# Side chains at the interface of a minibinder and ribosome-binding factor A

The target is ribosome-binding factor A.

Target sequence: MSVKNERIEKNIVRELSNILLMEAQNVLLKYVSVTKVKVATDLSIATVWYTIMGDDSEVLATKKALEEAKGYLRTELAQRLDLRKTPELRFKHDESLEYGNRIEKILEEIKKD

Starting binder sequence: HHLTKRERYLIKLRRLYREIKKIQKQIGKAVEEKAKYPEKAKYYNRIVQKLFEKRLRVYLEYMEVIKKMQ

Predicted complex (target, then binder):
Amino acid sequence: MSVKNERIEKNIVRELSNILLMEAQNVLLKYVSVTKVKVATDLSIATVWYTIMGDDSEVLATKKALEEAKGYLRTELAQRLDLRKTPELRFKHDESLEYGNRIEKILEEIKKD
Amino acid sequence: HHLTKRERYLIKLRRLYREIKKIQKQIGKAVEEKAKYPEKAKYYNRIVQKLFEKRLRVYLEYMEVIKKMQ
Repeated sequence: MSVKNERIEKNIVRELSNILLMEAQNVLLKYVSVTKVKVATDLSIATVWYTIMGDDSEVLATKKALEEAKGYLRTELAQRLDLRKTPELRFKHDESLEYGNRIEKILEEIKKD
Repeated sequence: HHLTKRERYLIKLRRLYREIKKIQKQIGKAVEEKAKYPEKAKYYNRIVQKLFEKRLRVYLEYMEVIKKMQ
């Protein structure tokens, strides 16, 4: 794992999160949290892991909004990163927070037994 | 009284998840206020930015606990 790629990945997390903040007119993007970025060795692709905290309809609508904004987000990112070529963005939904919805129930079941 | 290691991790995950939910509600309110008072957009942008940073820190702690449970 390259220290240079880790630095680029952290920079993408920071800058993409800032761009999402500036998209206040689309209120759905406020539900998006960028949690991790992985770049290909040649910097051709950046896989952007994100999470959403909302009900099922909000999650679905927000995923669609994010995909529709992909081109715009890449353009804004390119202006901020000072890289020769900005990677293509691939968004992946991190479902780890969905486990959190079940934790109350899991703990109640343990307590009852 | 007698908690297993898994139960201790689950209780910590519950606390962190609840904190993330609280921060998300605070972000939602700040975005609503920004829409109502566009002349104060810079003020509300700063609030939302700090909440984004806090949400990320709490989420990363949540993921560390998930890793320890695996």

Every structure and outcome described here is a computed prediction, and none rests on a binding measurement.

## Helix 2 over the target's strands

The first step mutates Y to R at position 59, in helix 2 of the binder, and predicted binding is weaker. In the starting design, Y59 rests against the target's strand residues T35 and T51 and its helical L97, and it forms a hydrogen bond with the target's loop residue D94. Arginine could in principle pair with that aspartate, but the variant cannot be placed reliably on the target. One possible reason is the cost of partly burying a charge beside threonines and a leucine. The starting design remains the running best.

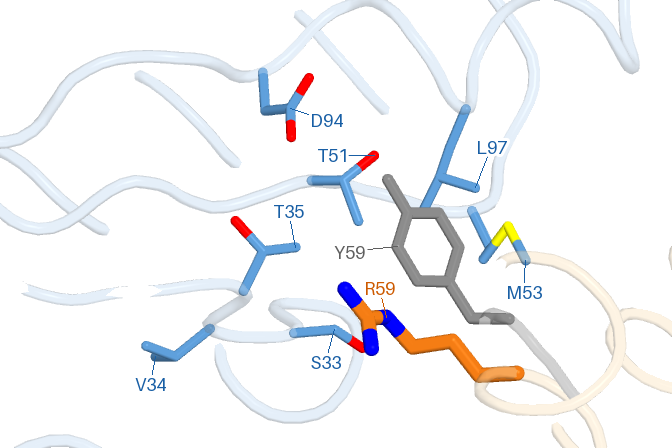
Y to R at binder position 59 is shown near target T35, T51, D94 and L97, with the old side chain in gray, the new one in orange and the target's residues in blue. Here and below, any dashes link polar atoms that lie close in one sampled model; a bond that most other predictions lack is treated as absent in the text.

Next door, L to M at position 60 leaves predicted binding about the same. The leucine only grazes the target's T35, so an exchange for another hydrophobic residue of similar size may put little at stake. The variant's binding geometry is uncertain, and the mutation is not kept.

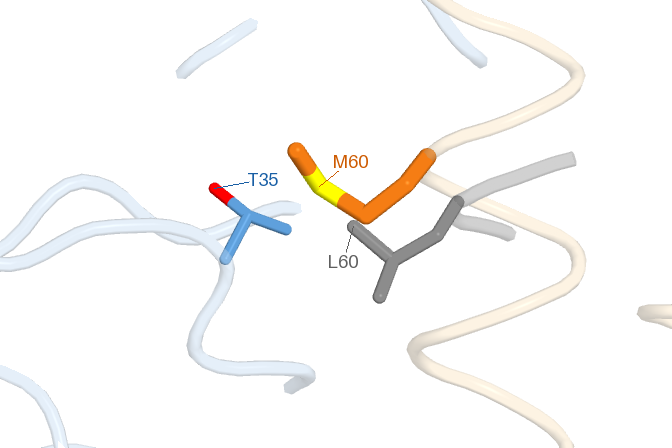
L to M at binder position 60 is shown beside target T35.

## Helix 1 against the target's C-terminal helix

With L to T at position 10, in helix 1, the binder underperforms in silico. L10 lies against the target's Y99 and L107, an aromatic and aliphatic pair well suited to leucine. Threonine is shorter and carries a hydroxyl, so it probably covers this patch less well, although there is no dependable model of the variant to confirm it. The leucine stays.

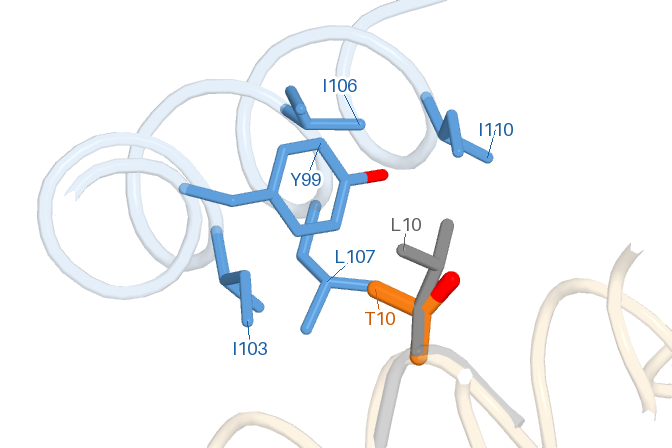
L to T at binder position 10 is shown with the variant laid onto the earlier design's pose, near target Y99, I103 and L107.

The next step combines L to K at position 10 with F to W at position 52, and the pair is expected to reduce affinity. Lysine brings a charge to the spot facing the target's Y99 and L107, while tryptophan enlarges a helix 2 ring that already meets the target's L21. Either could be unfavorable, but the complex is too uncertain to tell them apart. Neither is carried forward.

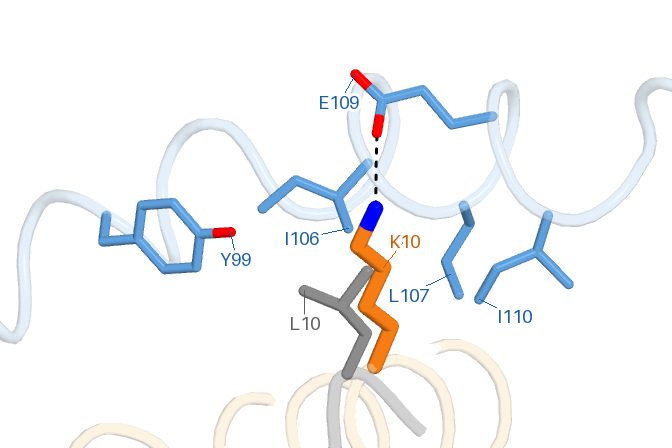
L to K at binder position 10 is shown near target Y99, I106, L107 and E109.

## The surface around target T35 and L21

Y to I at position 59 comes out ahead in the prediction and becomes the running best. The tyrosine's packing and its hydrogen bond to the target's D94 give way to light touches on the target's S33, T35 and T51. Elsewhere, binder L10 gains target I106 and binder Q24 gains target Y31, while binder M63 loses its packing on target S96.

The thinner contacts at position 59 do not themselves explain the improvement. A compact, nonpolar side chain may let the binder settle more comfortably than either tyrosine or arginine allows.

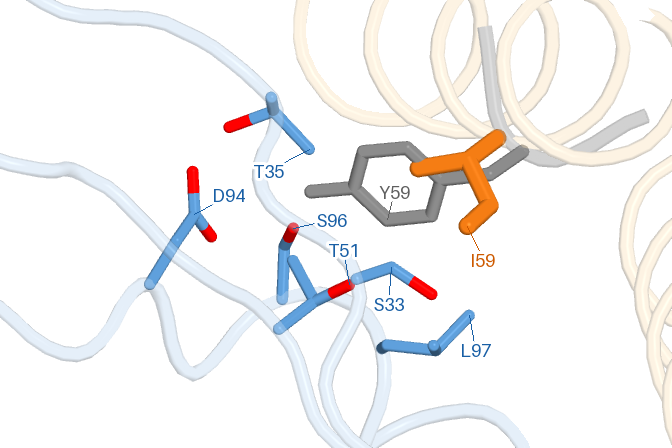
Y to I at binder position 59 is shown among target S33, T35, T51 and D94.

One turn along helix 2, M to I at position 63 is predicted to weaken binding. In the running best, M63 lies against the target's T35 and D94, whereas isoleucine only skims these two and the target's T51 and S96. Binder I27, V31 and Q49 pick up target L21, M22 and R14, respectively, but binder E7 loses target I110, and binder L10 loses target Y99 and I106. Isoleucine branches close to the backbone and may lack the reach needed here, so M63 is retained.

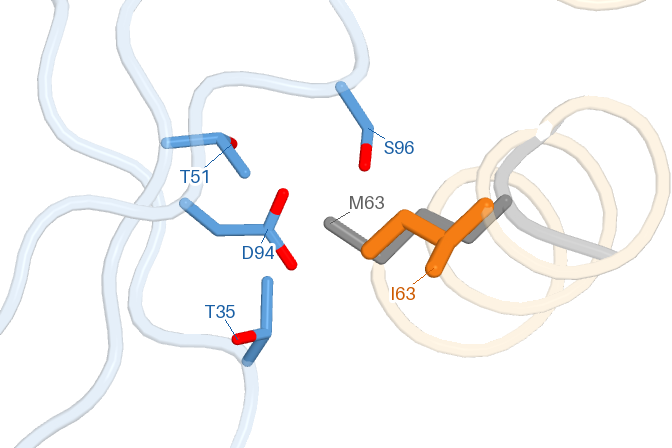
M to I at binder position 63 is shown with target T35, T51, D94 and S96.

Three mutations then come together, I to Y at position 20, F to Y at position 52 and I to Q at position 59, and predicted binding is much weaker. Beforehand, binder I20 contacts target M53, binder F52 contacts target S17 and L21, and binder I59 sits lightly on the strands. Each replacement adds a polar group to a nonpolar position, which is costly if that group sheds water without finding a partner. With no reliable placement of the variant, the loss cannot be assigned to any one of them, and all are dropped.

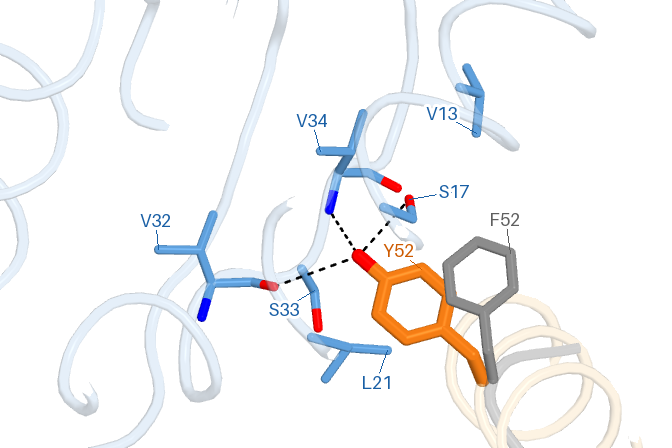
F to Y at binder position 52 is shown near target S17, L21 and V32.

M to H at position 63 comes out behind in the prediction. Methionine's packing against the target's T35 and D94 is replaced by glancing contact with target D94 and S96, and binder R55 loses a hydrogen bond to the backbone of target K30. A rigid, polar ring seems, like isoleucine, unable to lie closely against T35. The running best is unchanged.

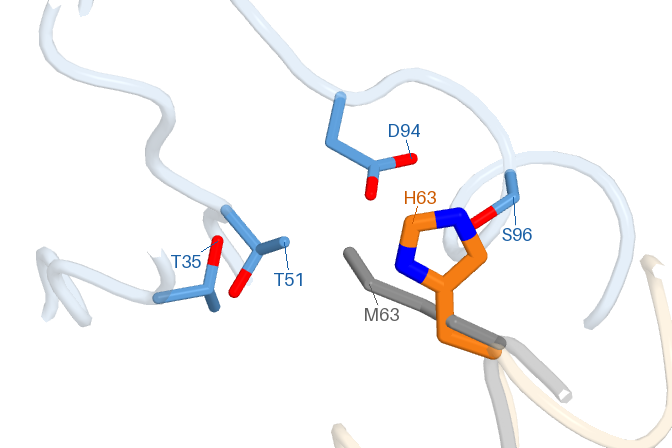
M to H at binder position 63 is shown beside target T35, D94 and S96.

## The helical face around target Y99, I103 and E104

Pairing L to Y at position 13 with K to L at position 34, both in helix 1, is expected to reduce affinity sharply. Binder L13 nestles against target Y99 and I103, while binder K34 just brushes target M22. Tyrosine may be too bulky for the first site, and leucine removes a charged group from the second. The variant has no trustworthy bound structure to settle which matters, and the pair is set aside.

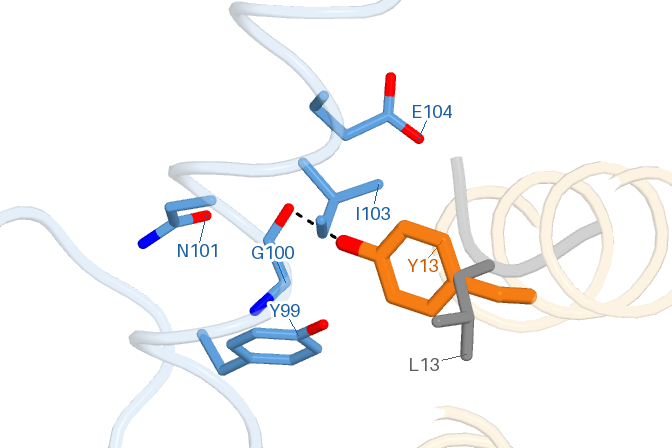
L to Y at binder position 13 is shown near target Y99, G100 and I103.

L to I at position 10 together with M to L at position 63 makes no appreciable difference in silico. Binder I10 contacts target I103 in place of Y99, I106 and L107, and binder L63 keeps target T35 but gives up D94. Binder E7, I11 and L13 also lose their packing on target I110, L107 and I103, respectively. Unless the two effects cancel, both positions seem to tolerate some aliphatic exchange, and leucine at 63 preserves the T35 packing that isoleucine and histidine lose. The running best keeps L10 and M63.

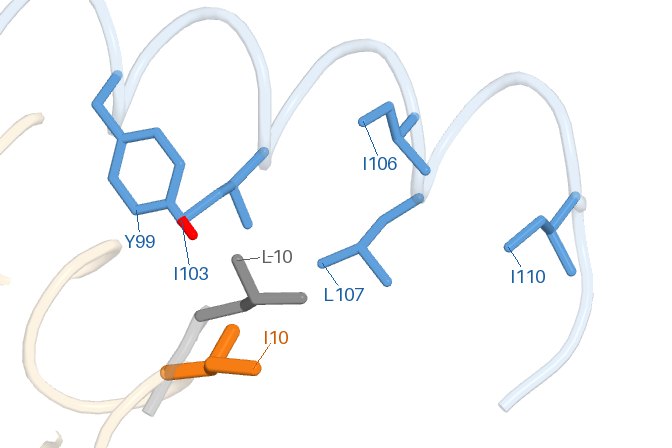
L to I at binder position 10 is shown among target Y99, I103, I106 and L107.

The following step makes R to L at position 14, F to G at position 52 and I to Y at position 66, and it is predicted to strengthen binding greatly. Binder R14 lies along the target's I103, E104 and L107 and forms a salt bridge with E104, whereas L14 contacts only I103. Removing the ring at position 52 leaves a faint touch on target L21 in place of packing on S17 and L21. Binder Y66 meets the same target residues as I66, S96 and Y99, but offers them a broader, aromatic face.

Other contacts adjust too. Binder Y17 gains target E104, binder K34 hydrogen-bonds to the backbone of target M22, and binder Q49 packs against that methionine. Binder E7 loses target I110, and binder L10 loses target Y99 and I106. Less bulk at 52 may allow a closer approach around M22, and the ring at 66 may suit Y99, but no mutation can be credited alone. All three enter the running best.

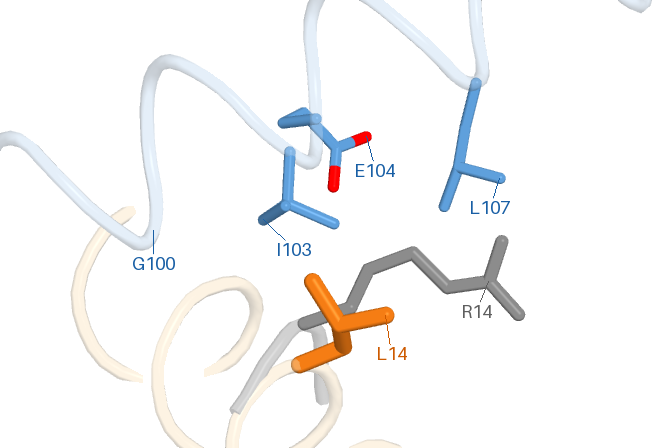
R to L at binder position 14 is shown with target G100, I103, E104 and L107.

R to L at position 18 comes out about level in the prediction. Binder R18 packs against target E104 and forms a salt bridge with it, but also sits near the like charge of target K111. Leucine keeps the packing and removes both the attraction and the repulsion, which may roughly offset each other. Binder L10 and L14 gain contacts along the same target helix, while binder Q24 loses a hydrogen bond to the backbone of target M53. R18 stays.

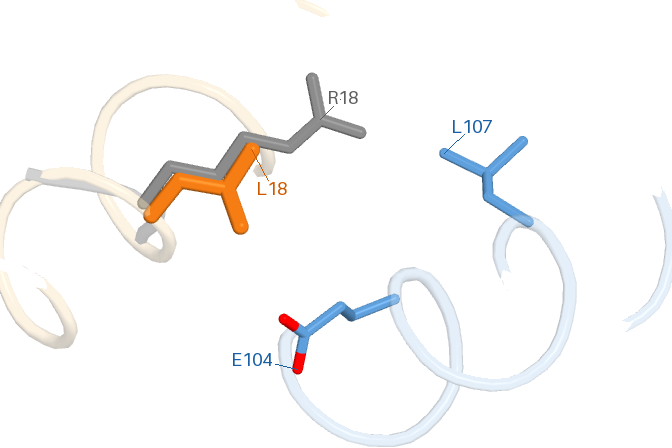
R to L at binder position 18 is shown beside target E104 and L107.

## The strand at target S33 and the helix at target S96

When R to K at position 55 is joined by Y to T at position 66, the design falls far behind in the prediction. Binder R55 hydrogen-bonds to the backbone of target K30 and V32 and to target S33. Lysine keeps only the S33 bond, as its single amino group cannot span the same distance as arginine's broad guanidinium. Binder T66 loses target Y99 and hardly reaches S96, and the bonds from binder Q24 and K34 to the target backbone also disappear. Both mutations plausibly contribute, and neither is kept.

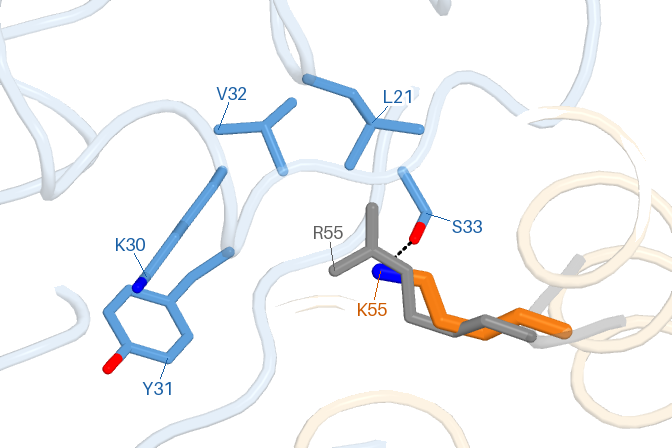
R to K at binder position 55 is shown near target K30, Y31, V32 and S33.

Predicted binding is also much weaker after R to M at position 6, L to M at position 14 and Y to T at position 62. Position 6 gives up a marginal contact with target Y99, and position 14 moves from target I103 to L107. Binder Y62 hydrogen-bonds to the backbone of target S96 and G100 and lies against S96 and L97, whereas threonine retains only L97. Elsewhere, binder L10 and I59 gain packing while binder L13 and Q49 lose some. The loss of the tyrosine's reach is the likeliest cause, though it is not tested alone. The running best stands.

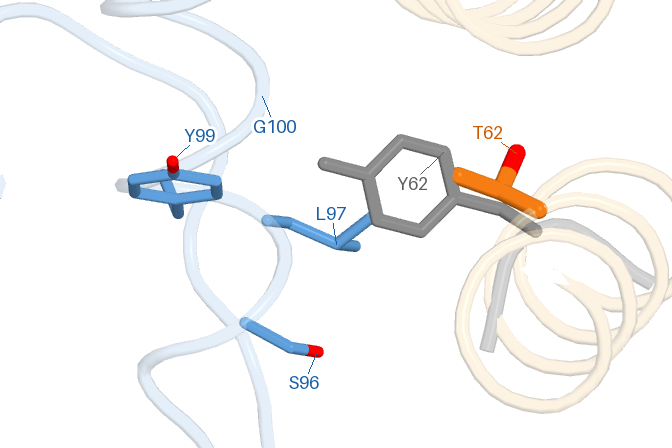
Y to T at binder position 62 is shown with target S96, L97, Y99 and G100.

## The flanks near target M22, K30 and Y99

R to G at position 18 with Q to W at position 49 leaves expected affinity essentially unchanged. Binder Q49 contacts only target M22, while tryptophan spreads across target S17, N18, L21 and M22. Against that, glycine forfeits the salt bridge to target E104, and binder K34 and R55 lose their bonds to the backbone of target M22 and V32, respectively. The added surface may simply balance the lost polar contacts. The pair is not adopted.

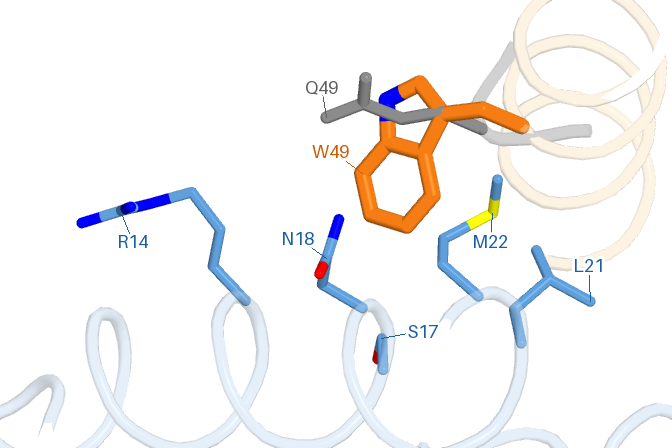
Q to W at binder position 49 is shown near target S17, N18, L21 and M22.

With Y to F at position 66, the binder performs about equally in silico. Both rings rest on the target's S96 and Y99. Because only the hydroxyl is removed, this step suggests that whatever the position contributes comes mainly from the ring. Y66 remains in the running best.

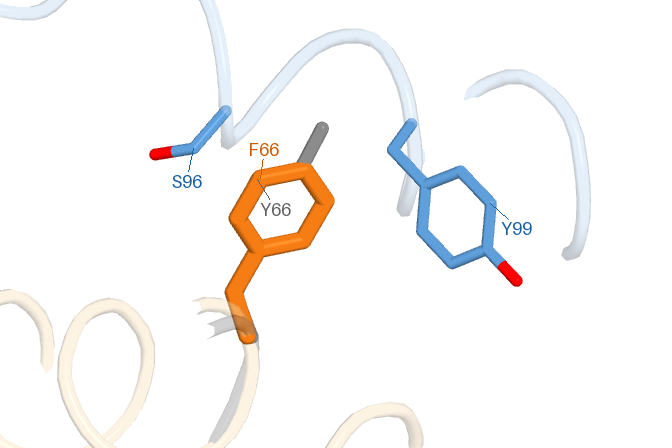
Y to F at binder position 66 is shown beside target S96 and Y99.

Combining R to H at position 55 with Y to E at position 66 is predicted to weaken binding severely. Histidine packs against target S33 and hydrogen-bonds to it, but misses the backbone of target K30 and V32. Glutamate at 66 finds no lasting contact. The whole binder shifts: its Q24 bonds to target S33 and its L56 meets target V13 and R14, while its L13 leaves target Y99 and its Y17 loses target M53 and N101. Again the two positions change together, so their shares are unknown, and both mutations are discarded.

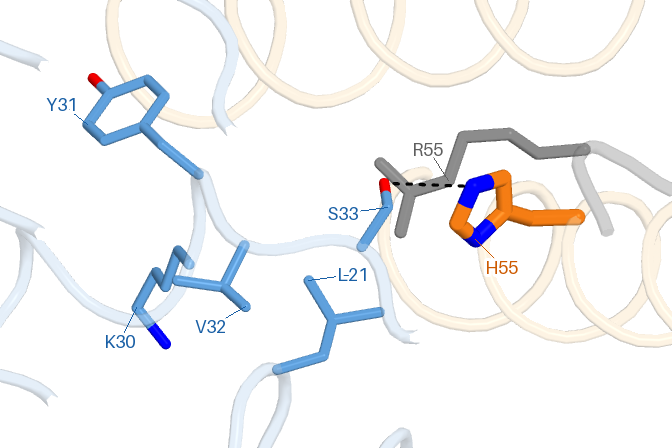
R to H at binder position 55 is shown near target K30, V32 and S33.

G to N at position 28 together with V to L at position 48 is expected to enhance affinity. In helix 1, G28 scarcely meets target Y31, whereas asparagine supplies a side chain that lies against target K30. In helix 2, the longer leucine contacts target M22 where valine contacts L21. Binder Q24 also moves its hydrogen bond from the backbone of target M53 to that of K30. Closer packing on this flank may be responsible, and both new residues generally suit a helix better than those they replace. The two are carried forward together.

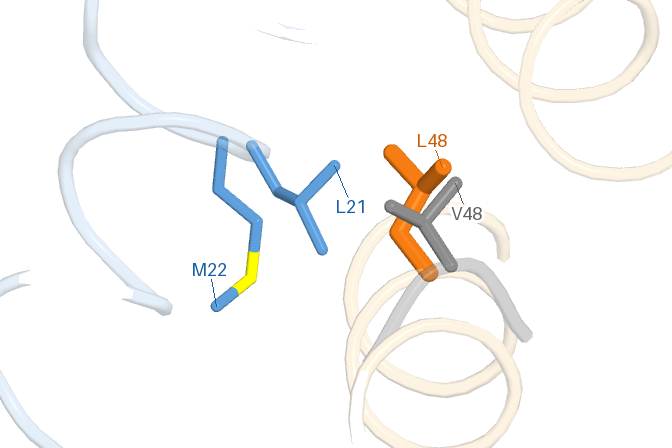
V to L at binder position 48 is shown with target L21 and M22.

## The whole interface

The best design overall carries Y to I at position 59, R to L at position 14, F to G at position 52, I to Y at position 66, G to N at position 28 and V to L at position 48. Its predicted binding is much stronger than that of the starting design, and its interface is modelled with confidence.

Final binder sequence: HHLTKRERYLIKLLRLYREIKKIQKQINKAVEEKAKYPEKAKYYNRILQKLGEKRLRVILEYMEVYKKMQ

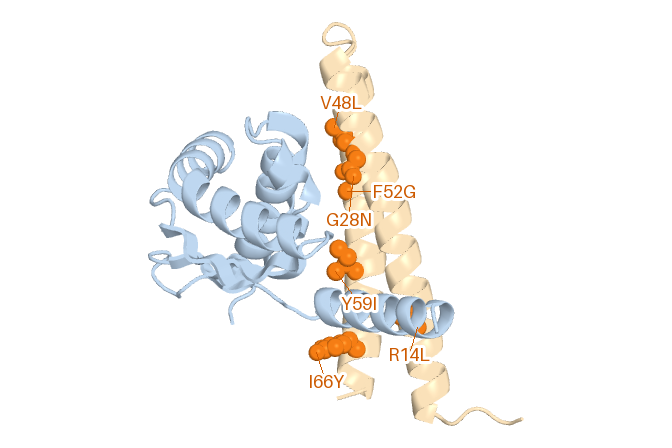
The whole final complex is shown with the target in pale blue, the binder in pale orange and the side chains that differ from the start as orange spheres.

Along the target's C-terminal helix, the predictions favor nonpolar cover for Y99 and I103, supplied by aliphatic residues at binder positions 10, 13 and 14 and by tyrosine or phenylalanine at 66. They also favor side chains long enough to hydrogen-bond to the target's backbone: arginine at binder position 55 for K30 and V32, and tyrosine at 62 for S96 and G100. Support for these two comes from combined mutations. Binder Y17, which spans target M53 and the helix around N101, appears central but is never varied, while the salt bridge from binder R18 seems dispensable.

Over the target's strands, the predictions favor a compact isoleucine at binder position 59 and methionine, or perhaps leucine, at 63. Near target M22 and K30, they favor binder N28 and L48 as a pair, and they accommodate glycine at 52.

The mutations disfavored on their own are arginine at binder position 59, threonine at 10, and isoleucine or histidine at 63. Combined steps add less certain warnings against lysine at 10, tyrosine at 13 or 20, larger rings at 52, shorter side chains at 55 and 62, and threonine or glutamate at 66. More contact is not always better in these predictions, which favor designs that trim bulk over the strands while keeping the backbone hydrogen bonds and the nonpolar cover of the target's helix.